# Designing a minibinder for the glucose-specific IIA component

A histidine that accepts and passes on a phosphoryl group is the signature residue of our target, the glucose-specific IIA component of the phosphotransferase system (PTS) from Bacillales.

Target sequence: MLKKLFGKAKKEPVQMPAADGKDILTAYANGEVVSLSEVPDPTFSEKMMGDGIAIKPDEGAIYAPVHAEVIQMSDSMKHAVGLKTVNGVEILIHIGLETVAMKGEGFKQLVKEGENVAKGEKLIEFDLDLVNEKAESTITPLVITNADDSVSSMEKHEGQQGVSGETVILEITAK

Starting minibinder, 63 residues: MVDEKKVLFYLNHSEAFAEYLIKSGLSKEIFPDLSEEEVIEFFEKYPKEMKERVIEFLRKQRQ

Structure prediction before any mutation:
Amino acid sequence: MLKKLFGKAKKEPVQMPAADGKDILTAYANGEVVSLSEVPDPTFSEKMMGDGIAIKPDEGAIYAPVHAEVIQMSDSMKHAVGLKTVNGVEILIHIGLETVAMKGEGFKQLVKEGENVAKGEKLIEFDLDLVNEKAESTITPLVITNADDSVSSMEKHEGQQGVSGETVILEITAK
Amino acid sequence: MVDEKKVLFYLNHSEAFAEYLIKSGLSKEIFPDLSEEEVIEFFEKYPKEMKERVIEFLRKQRQ
């Protein structure tokens, strides 16, 4: 009876895969999967933040591309999320361009820093129309921020329509 | 030493980027002719221009 009064179903613990040196990333958004070079922001297109890929989203949601720990997510960073795989690969997903200037308007975080998330789990909801109106672009890069330390090789699957949680977009062999 | 990825992270993700530059000491390297108050004002009024200046500084560090 008292547990019914506290009211919320517990989230099932996410079972993390073995650290086998392979991270297979699925689309983190529904939309067209494109080269990082198409991002009209040199911090991404010149790989200053790291090598990776981008998606032009057609829906206002971000999903985990791989089982990971959320390592960067805060009230001041609602437009992005940092993830770390069991193999130590660190991923940054940045929703739109110049979206830091929106000060979190139109973004809803569904998970918290320190949580484990499953591939395909929804992480952020955002107002795609509002981002399209207020930001420089809706294009959403994904970059590997520690590739020099964590990545042996990366195979990219660009030039296709991504279905979140299903379409393989990156295959990473970890160090 | 300049931690380029940390600078870029704050640049793209933090409303407090100017404060980060000041506290890290990088504001004097990137904007040697501006006071701390002028760096804050520059970021508040011209955030895109500040981003461009920071990117230019980082490019020169790479040679």

Every structure and binding outcome here is computed, not measured. Each mutant is made from the best design so far, the incumbent, and compared with it. Substitutions are always in the binder.

## 1. L58E and R62Y

The starting design cannot be placed reliably on the target, so L58 and R62, in helix 5, have no known partners. Are L58E and R62Y together tolerated without loss of predicted affinity?

Prediction: No, affinity is lost. Placement stays uncertain, leaving no contacts to explain why.

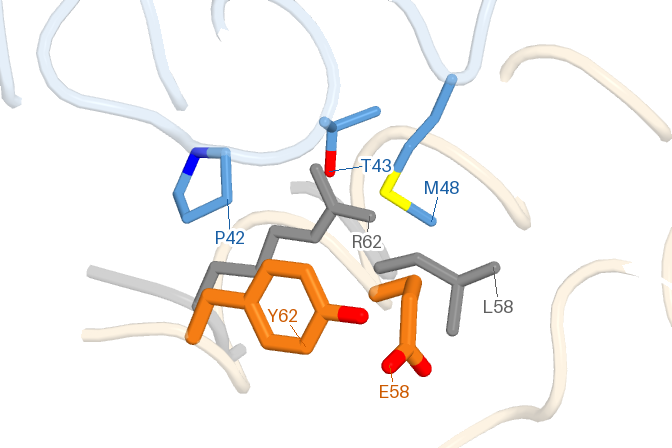
L58E and R62Y near target P42, T43 and M48, with the old binder laid onto the new pose (old side chains gray, new orange, target residues blue). Dashes in these pictures mark polar contacts in a single prediction; the text follows the consensus of the predictions, so the two can differ.

## 2. L8W

L8, in helix 1, likewise has no assignable contacts. Does L8W reduce modelled binding?

Prediction: Yes, it reduces it. The large indole may be hard to accommodate, but no dependable complex emerges to confirm that.

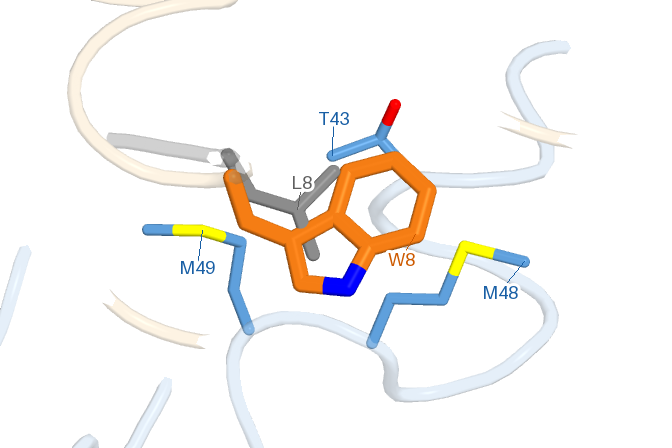
L8W near target T43, M48 and M49.

## 3. I55G

I55 sits in helix 5, its partners undefined. Is I55G deleterious to computed binding?

Prediction: Yes, deleterious. The binder remains unplaced. Glycine's flexibility may weaken the helix.

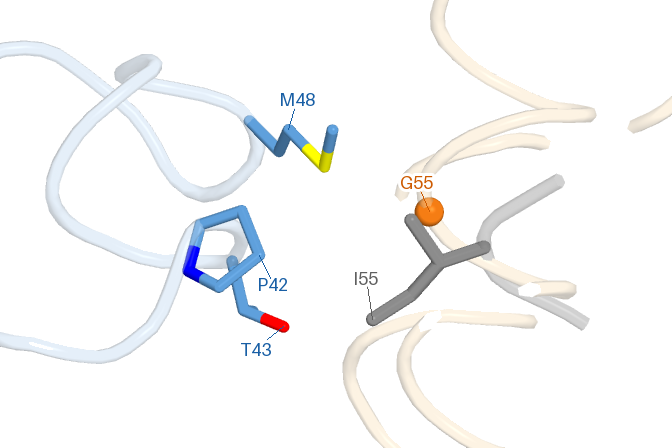
I55G near target P42, T43 and M48.

## 4. F9E

F9, in helix 1, also lacks established partners. With F9E, would you expect a stronger or weaker binder?

Prediction: Weaker. A charge replaces an aromatic ring, but the complex is too uncertain to show a cause.

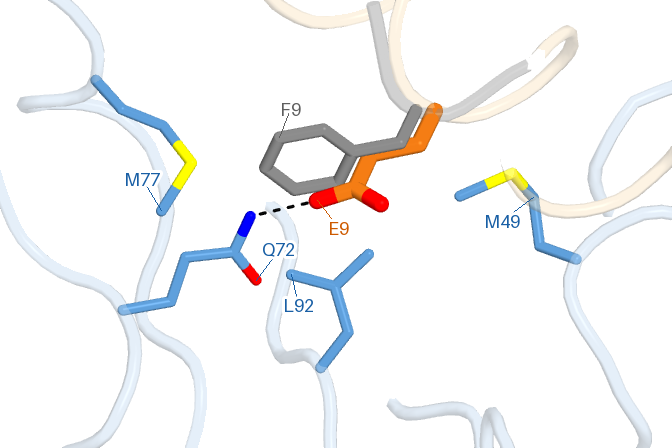
F9E near target M49, Q72, M77 and L92.

## 5. H13L and I55V

The starting design is still the incumbent, with no defined contacts for H13 in helix 1 or I55 in helix 5. Do H13L and I55V leave predicted binding unchanged?

Prediction: No, binding goes up sharply, and both substitutions are carried forward. The binder now settles into place, with L13 against target M77, H79, L92 and H94, and V55 against target P42. Leucine plausibly suits this partly hydrophobic patch better than polar histidine, though we cannot divide the credit between the two changes.

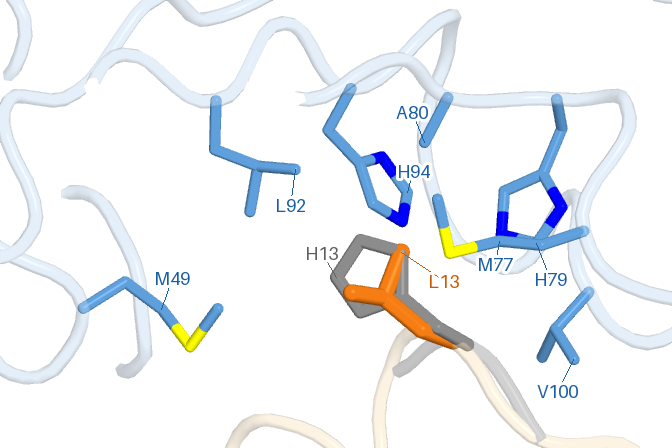
H13L among target M77, H79, L92, H94 and their neighbours.

## 6. L13Q

The incumbent's L13 nestles against target M77, H79, L92 and H94. Is L13Q tolerated without loss of modelled affinity?

Prediction: No, much affinity is lost. The binder loses its defined position despite keeping V55. Glutamine is near leucine in size but polar, which suggests that hydrophobicity matters here.

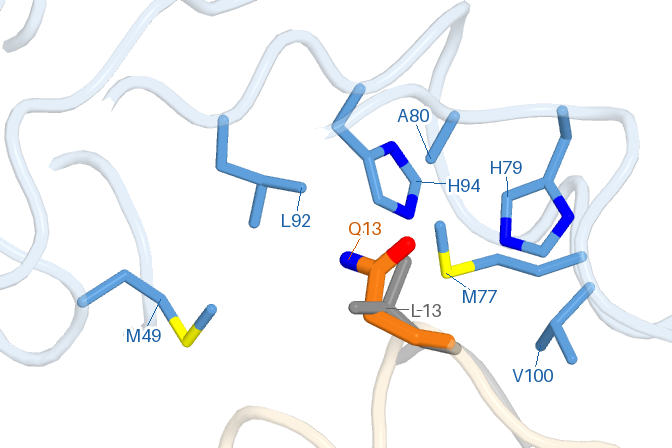
L13Q among target M77, H79, L92 and H94.

## 7. L11F

L11, in helix 1, only grazes target T43 and V100. Does L11F reduce computed binding?

Prediction: Yes, it reduces it greatly. No reliable arrangement survives. Perhaps the rigid ring crowds the interface or disturbs the binder's own packing; light contact need not mean spare room.

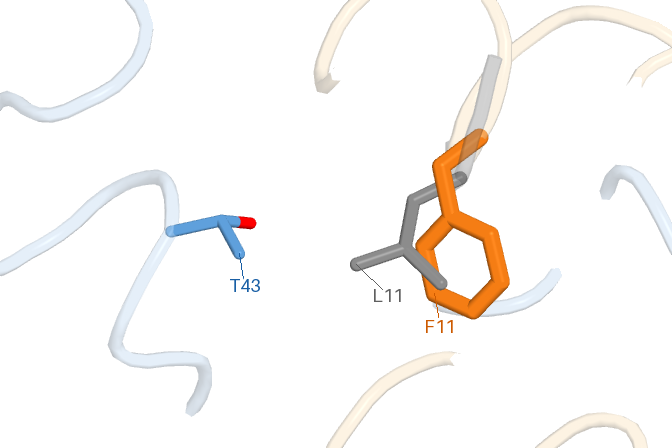
L11F beside target T43.

## 8. L8Y and S14M

L8 rests against target T43, M48 and M49, while the binder's loop residue S14 brushes target V100. Are L8Y and S14M together deleterious to predicted binding?

Prediction: Yes, severely deleterious. The complex becomes uncertain. Both side chains grow, so crowding is plausible, but either could be responsible.

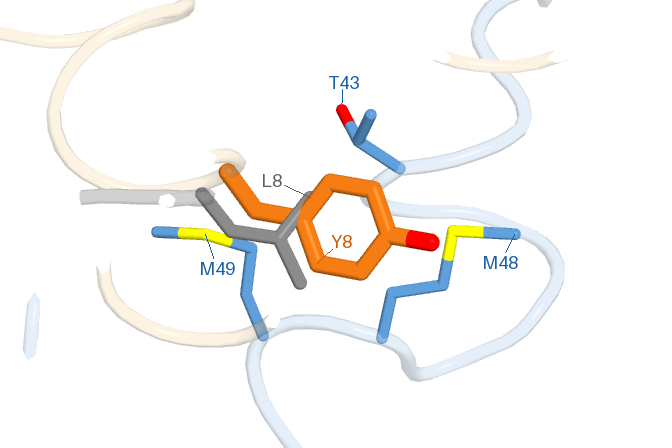
L8Y near target T43, M48 and M49.

## 9. R59K

R59, in helix 5, forms a salt bridge with target E46. With R59K, would you expect a stronger or weaker binder?

Prediction: Neither; comparable to before. Lysine keeps the bridge, suggesting that positive charge matters more than arginine's particular shape. The incumbent retains R59.

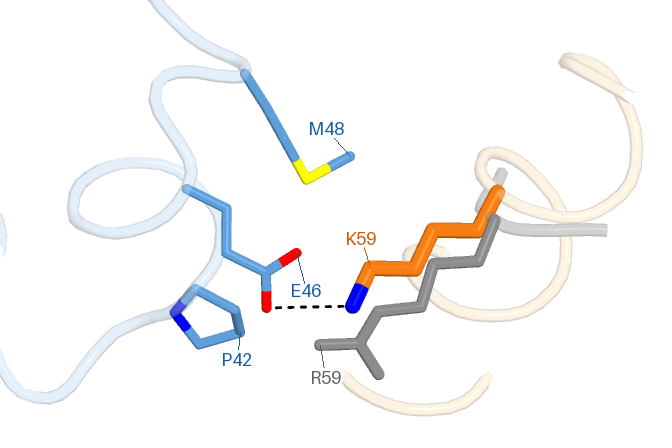
R59K near target P42, E46 and M48.

## 10. L8K

Return to L8 and its target partners T43, M48 and M49. Does L8K leave modelled binding unchanged?

Prediction: No, binding goes down steeply. The binder no longer docks convincingly, probably because burying a charge against two methionines is costly.

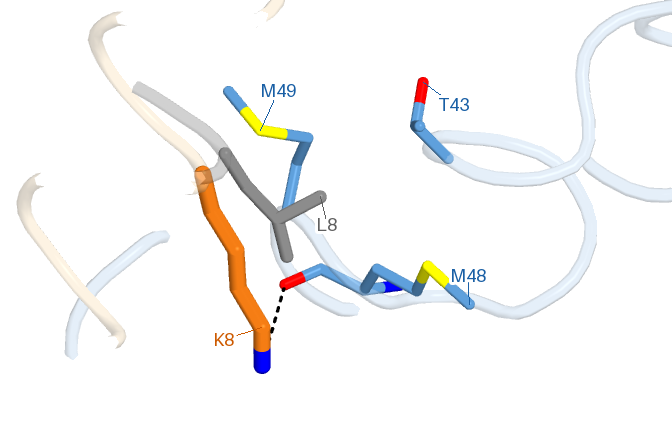
L8K near target T43, M48 and M49.

## 11. R59D

R59 still pairs with target E46. Is R59D tolerated without loss of computed affinity?

Prediction: No, affinity falls a long way. Aspartate puts a negative charge close to E46, so repulsion likely replaces attraction. Elsewhere, binder F9 gains contact with target M77, while binder K51 loses its packing against target E98.

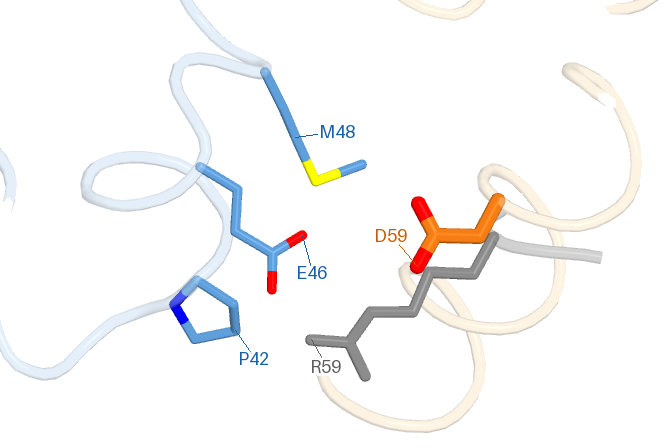
R59D near target P42, E46 and M48.

## 12. S14W

From its loop, S14 makes only glancing contact with target V100. Does S14W reduce predicted binding?

Prediction: Yes, it reduces it greatly. Tryptophan merely skims target S76 and V100, while binder L8 and K51 lose their packing against target M49 and E98, respectively. The added bulk may shift the binder while burying little in return.

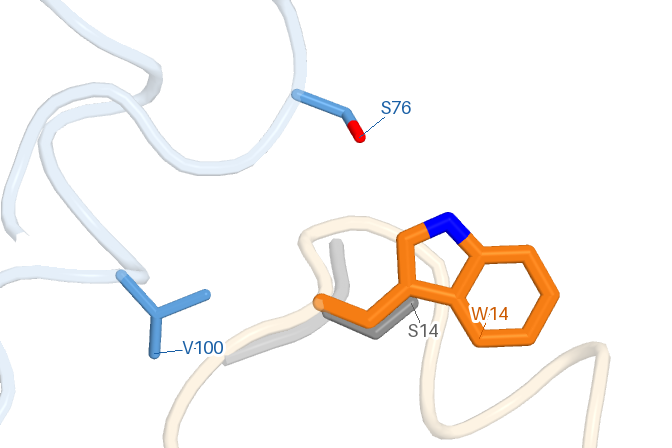
S14W near target S76 and V100.

## 13. F17L

F17, in helix 2, has no persistent contact with the target. Is F17L deleterious to modelled binding?

Prediction: No; it is advantageous, and this mutant becomes the incumbent. L17 has no lasting target partner either, and binder L13 gives up its packing against target H79 and H94. These contacts do not explain the gain; better packing within the binder is one possibility.

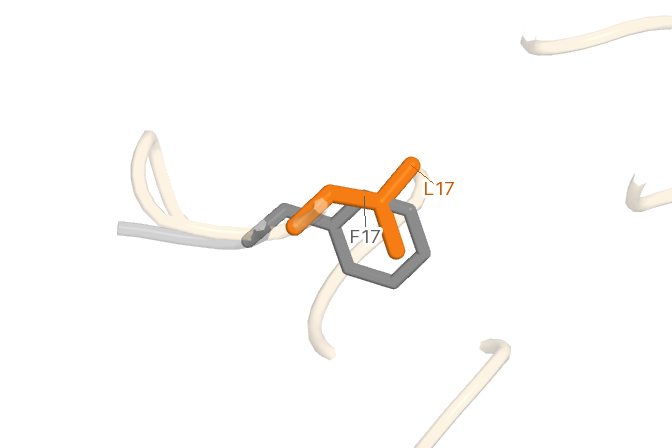
F17L, with no target residue close enough to draw.

## 14. V55M and R59N

In helix 5, V55 leans on target P42 and R59 bridges to target E46. With V55M and R59N, would you expect a stronger or weaker binder?

Prediction: Much weaker. The binder's placement becomes unreliable. Losing the positive charge would fit the other results at position 59, but the longer methionine may also contribute.

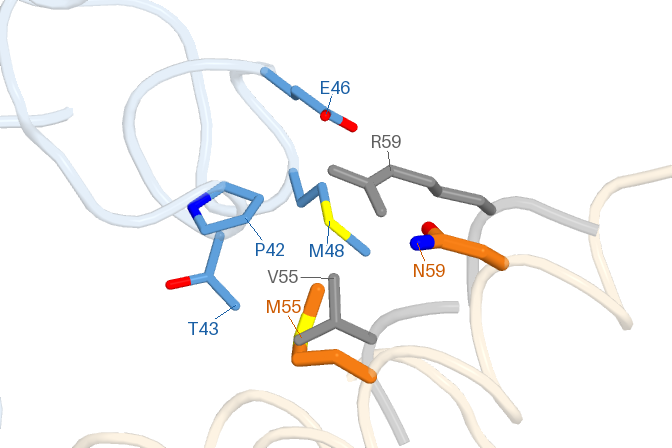
V55M and R59N near target P42, T43, E46 and M48.

## 15. L13Q and V55I

L13 now touches target M77 and L92, and V55 touches target P42. Do L13Q and V55I leave computed binding unchanged?

Prediction: No, binding goes down sharply. Yet Q13 keeps both partners, and I55 reaches target T43 as well as P42. Touching is evidently not enough: a polar amide against hydrophobic side chains is the likely cost, as with L13Q alone, although isoleucine's share is unresolved.

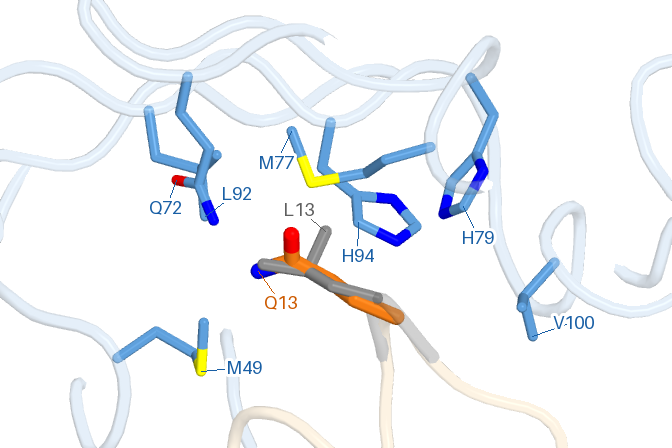
L13Q amid target M49, Q72, M77, H79, L92, H94 and V100.

## 16. F43Y

Binder F43, in helix 4, makes no consistent contact with the target. Is F43Y tolerated without loss of predicted affinity?

Prediction: Yes, and affinity even improves, so the substitution is kept. Y43 also lacks a regular target partner, and binder L58 loses contact with target M48. Neither explains the gain; the added hydroxyl may act through the binder's fold.

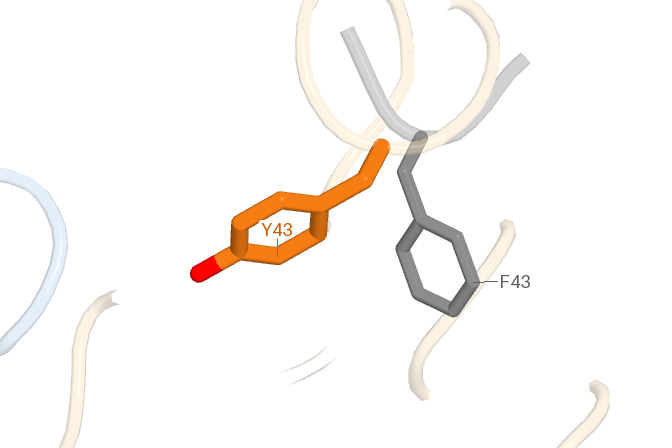
F43Y, with no target residue near enough to show.

## What the target wants

The best design carries H13L, F17L, F43Y and I55V. It is predicted to bind far better than the start, through a confidently modelled interface.

Final sequence: MVDEKKVLFYLNLSEALAEYLIKSGLSKEIFPDLSEEEVIEFYEKYPKEMKERVVEFLRKQRQ

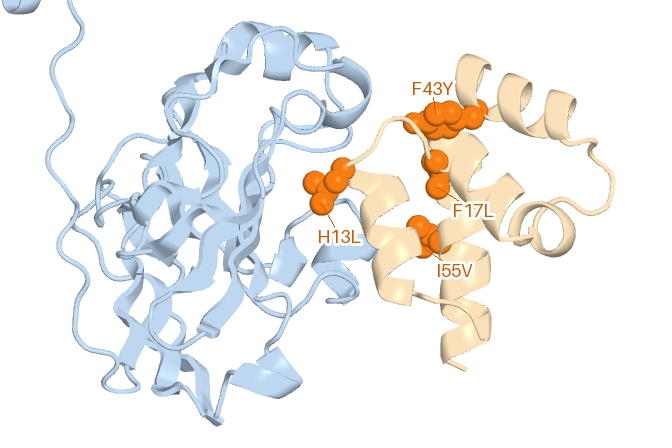
The final complex, with the target pale blue, the binder pale orange and side chains that differ from the start as orange spheres.

In helix 1, the predictions favor medium-sized hydrophobic side chains: L8 against target T43, M48 and M49, and L13 against target M77 and L92. Between them, binder N12 hydrogen-bonds to target T43, touches F44, and makes backbone hydrogen bonds with H79 and H94. Binder K5 hydrogen-bonds to the backbone of target T145, and the binder's loop residue E15 lies against target K103. No mutant tests K5, N12 or E15.

In helix 5, they favor a positive charge at position 59, either arginine or lysine, facing target E46. Valine at 55 fits against target P42, though its own contribution is never isolated. Binder K48 forms a salt bridge with target E136, and K51 does so with target D41 and E98, both untested. Binder R62 rests against target M48.

Away from the interface, the predictions favor leucine at 17 and tyrosine at 43 over phenylalanine. They disfavor glutamine at 13, lysine or tryptophan at 8, glycine at 55, acidic residues at 9 and 59, and the aromatic rings tried at 11 and 14. Overall, they favor compact hydrophobic contacts, little added bulk beside them, and positive charges opposite the target's acidic residues.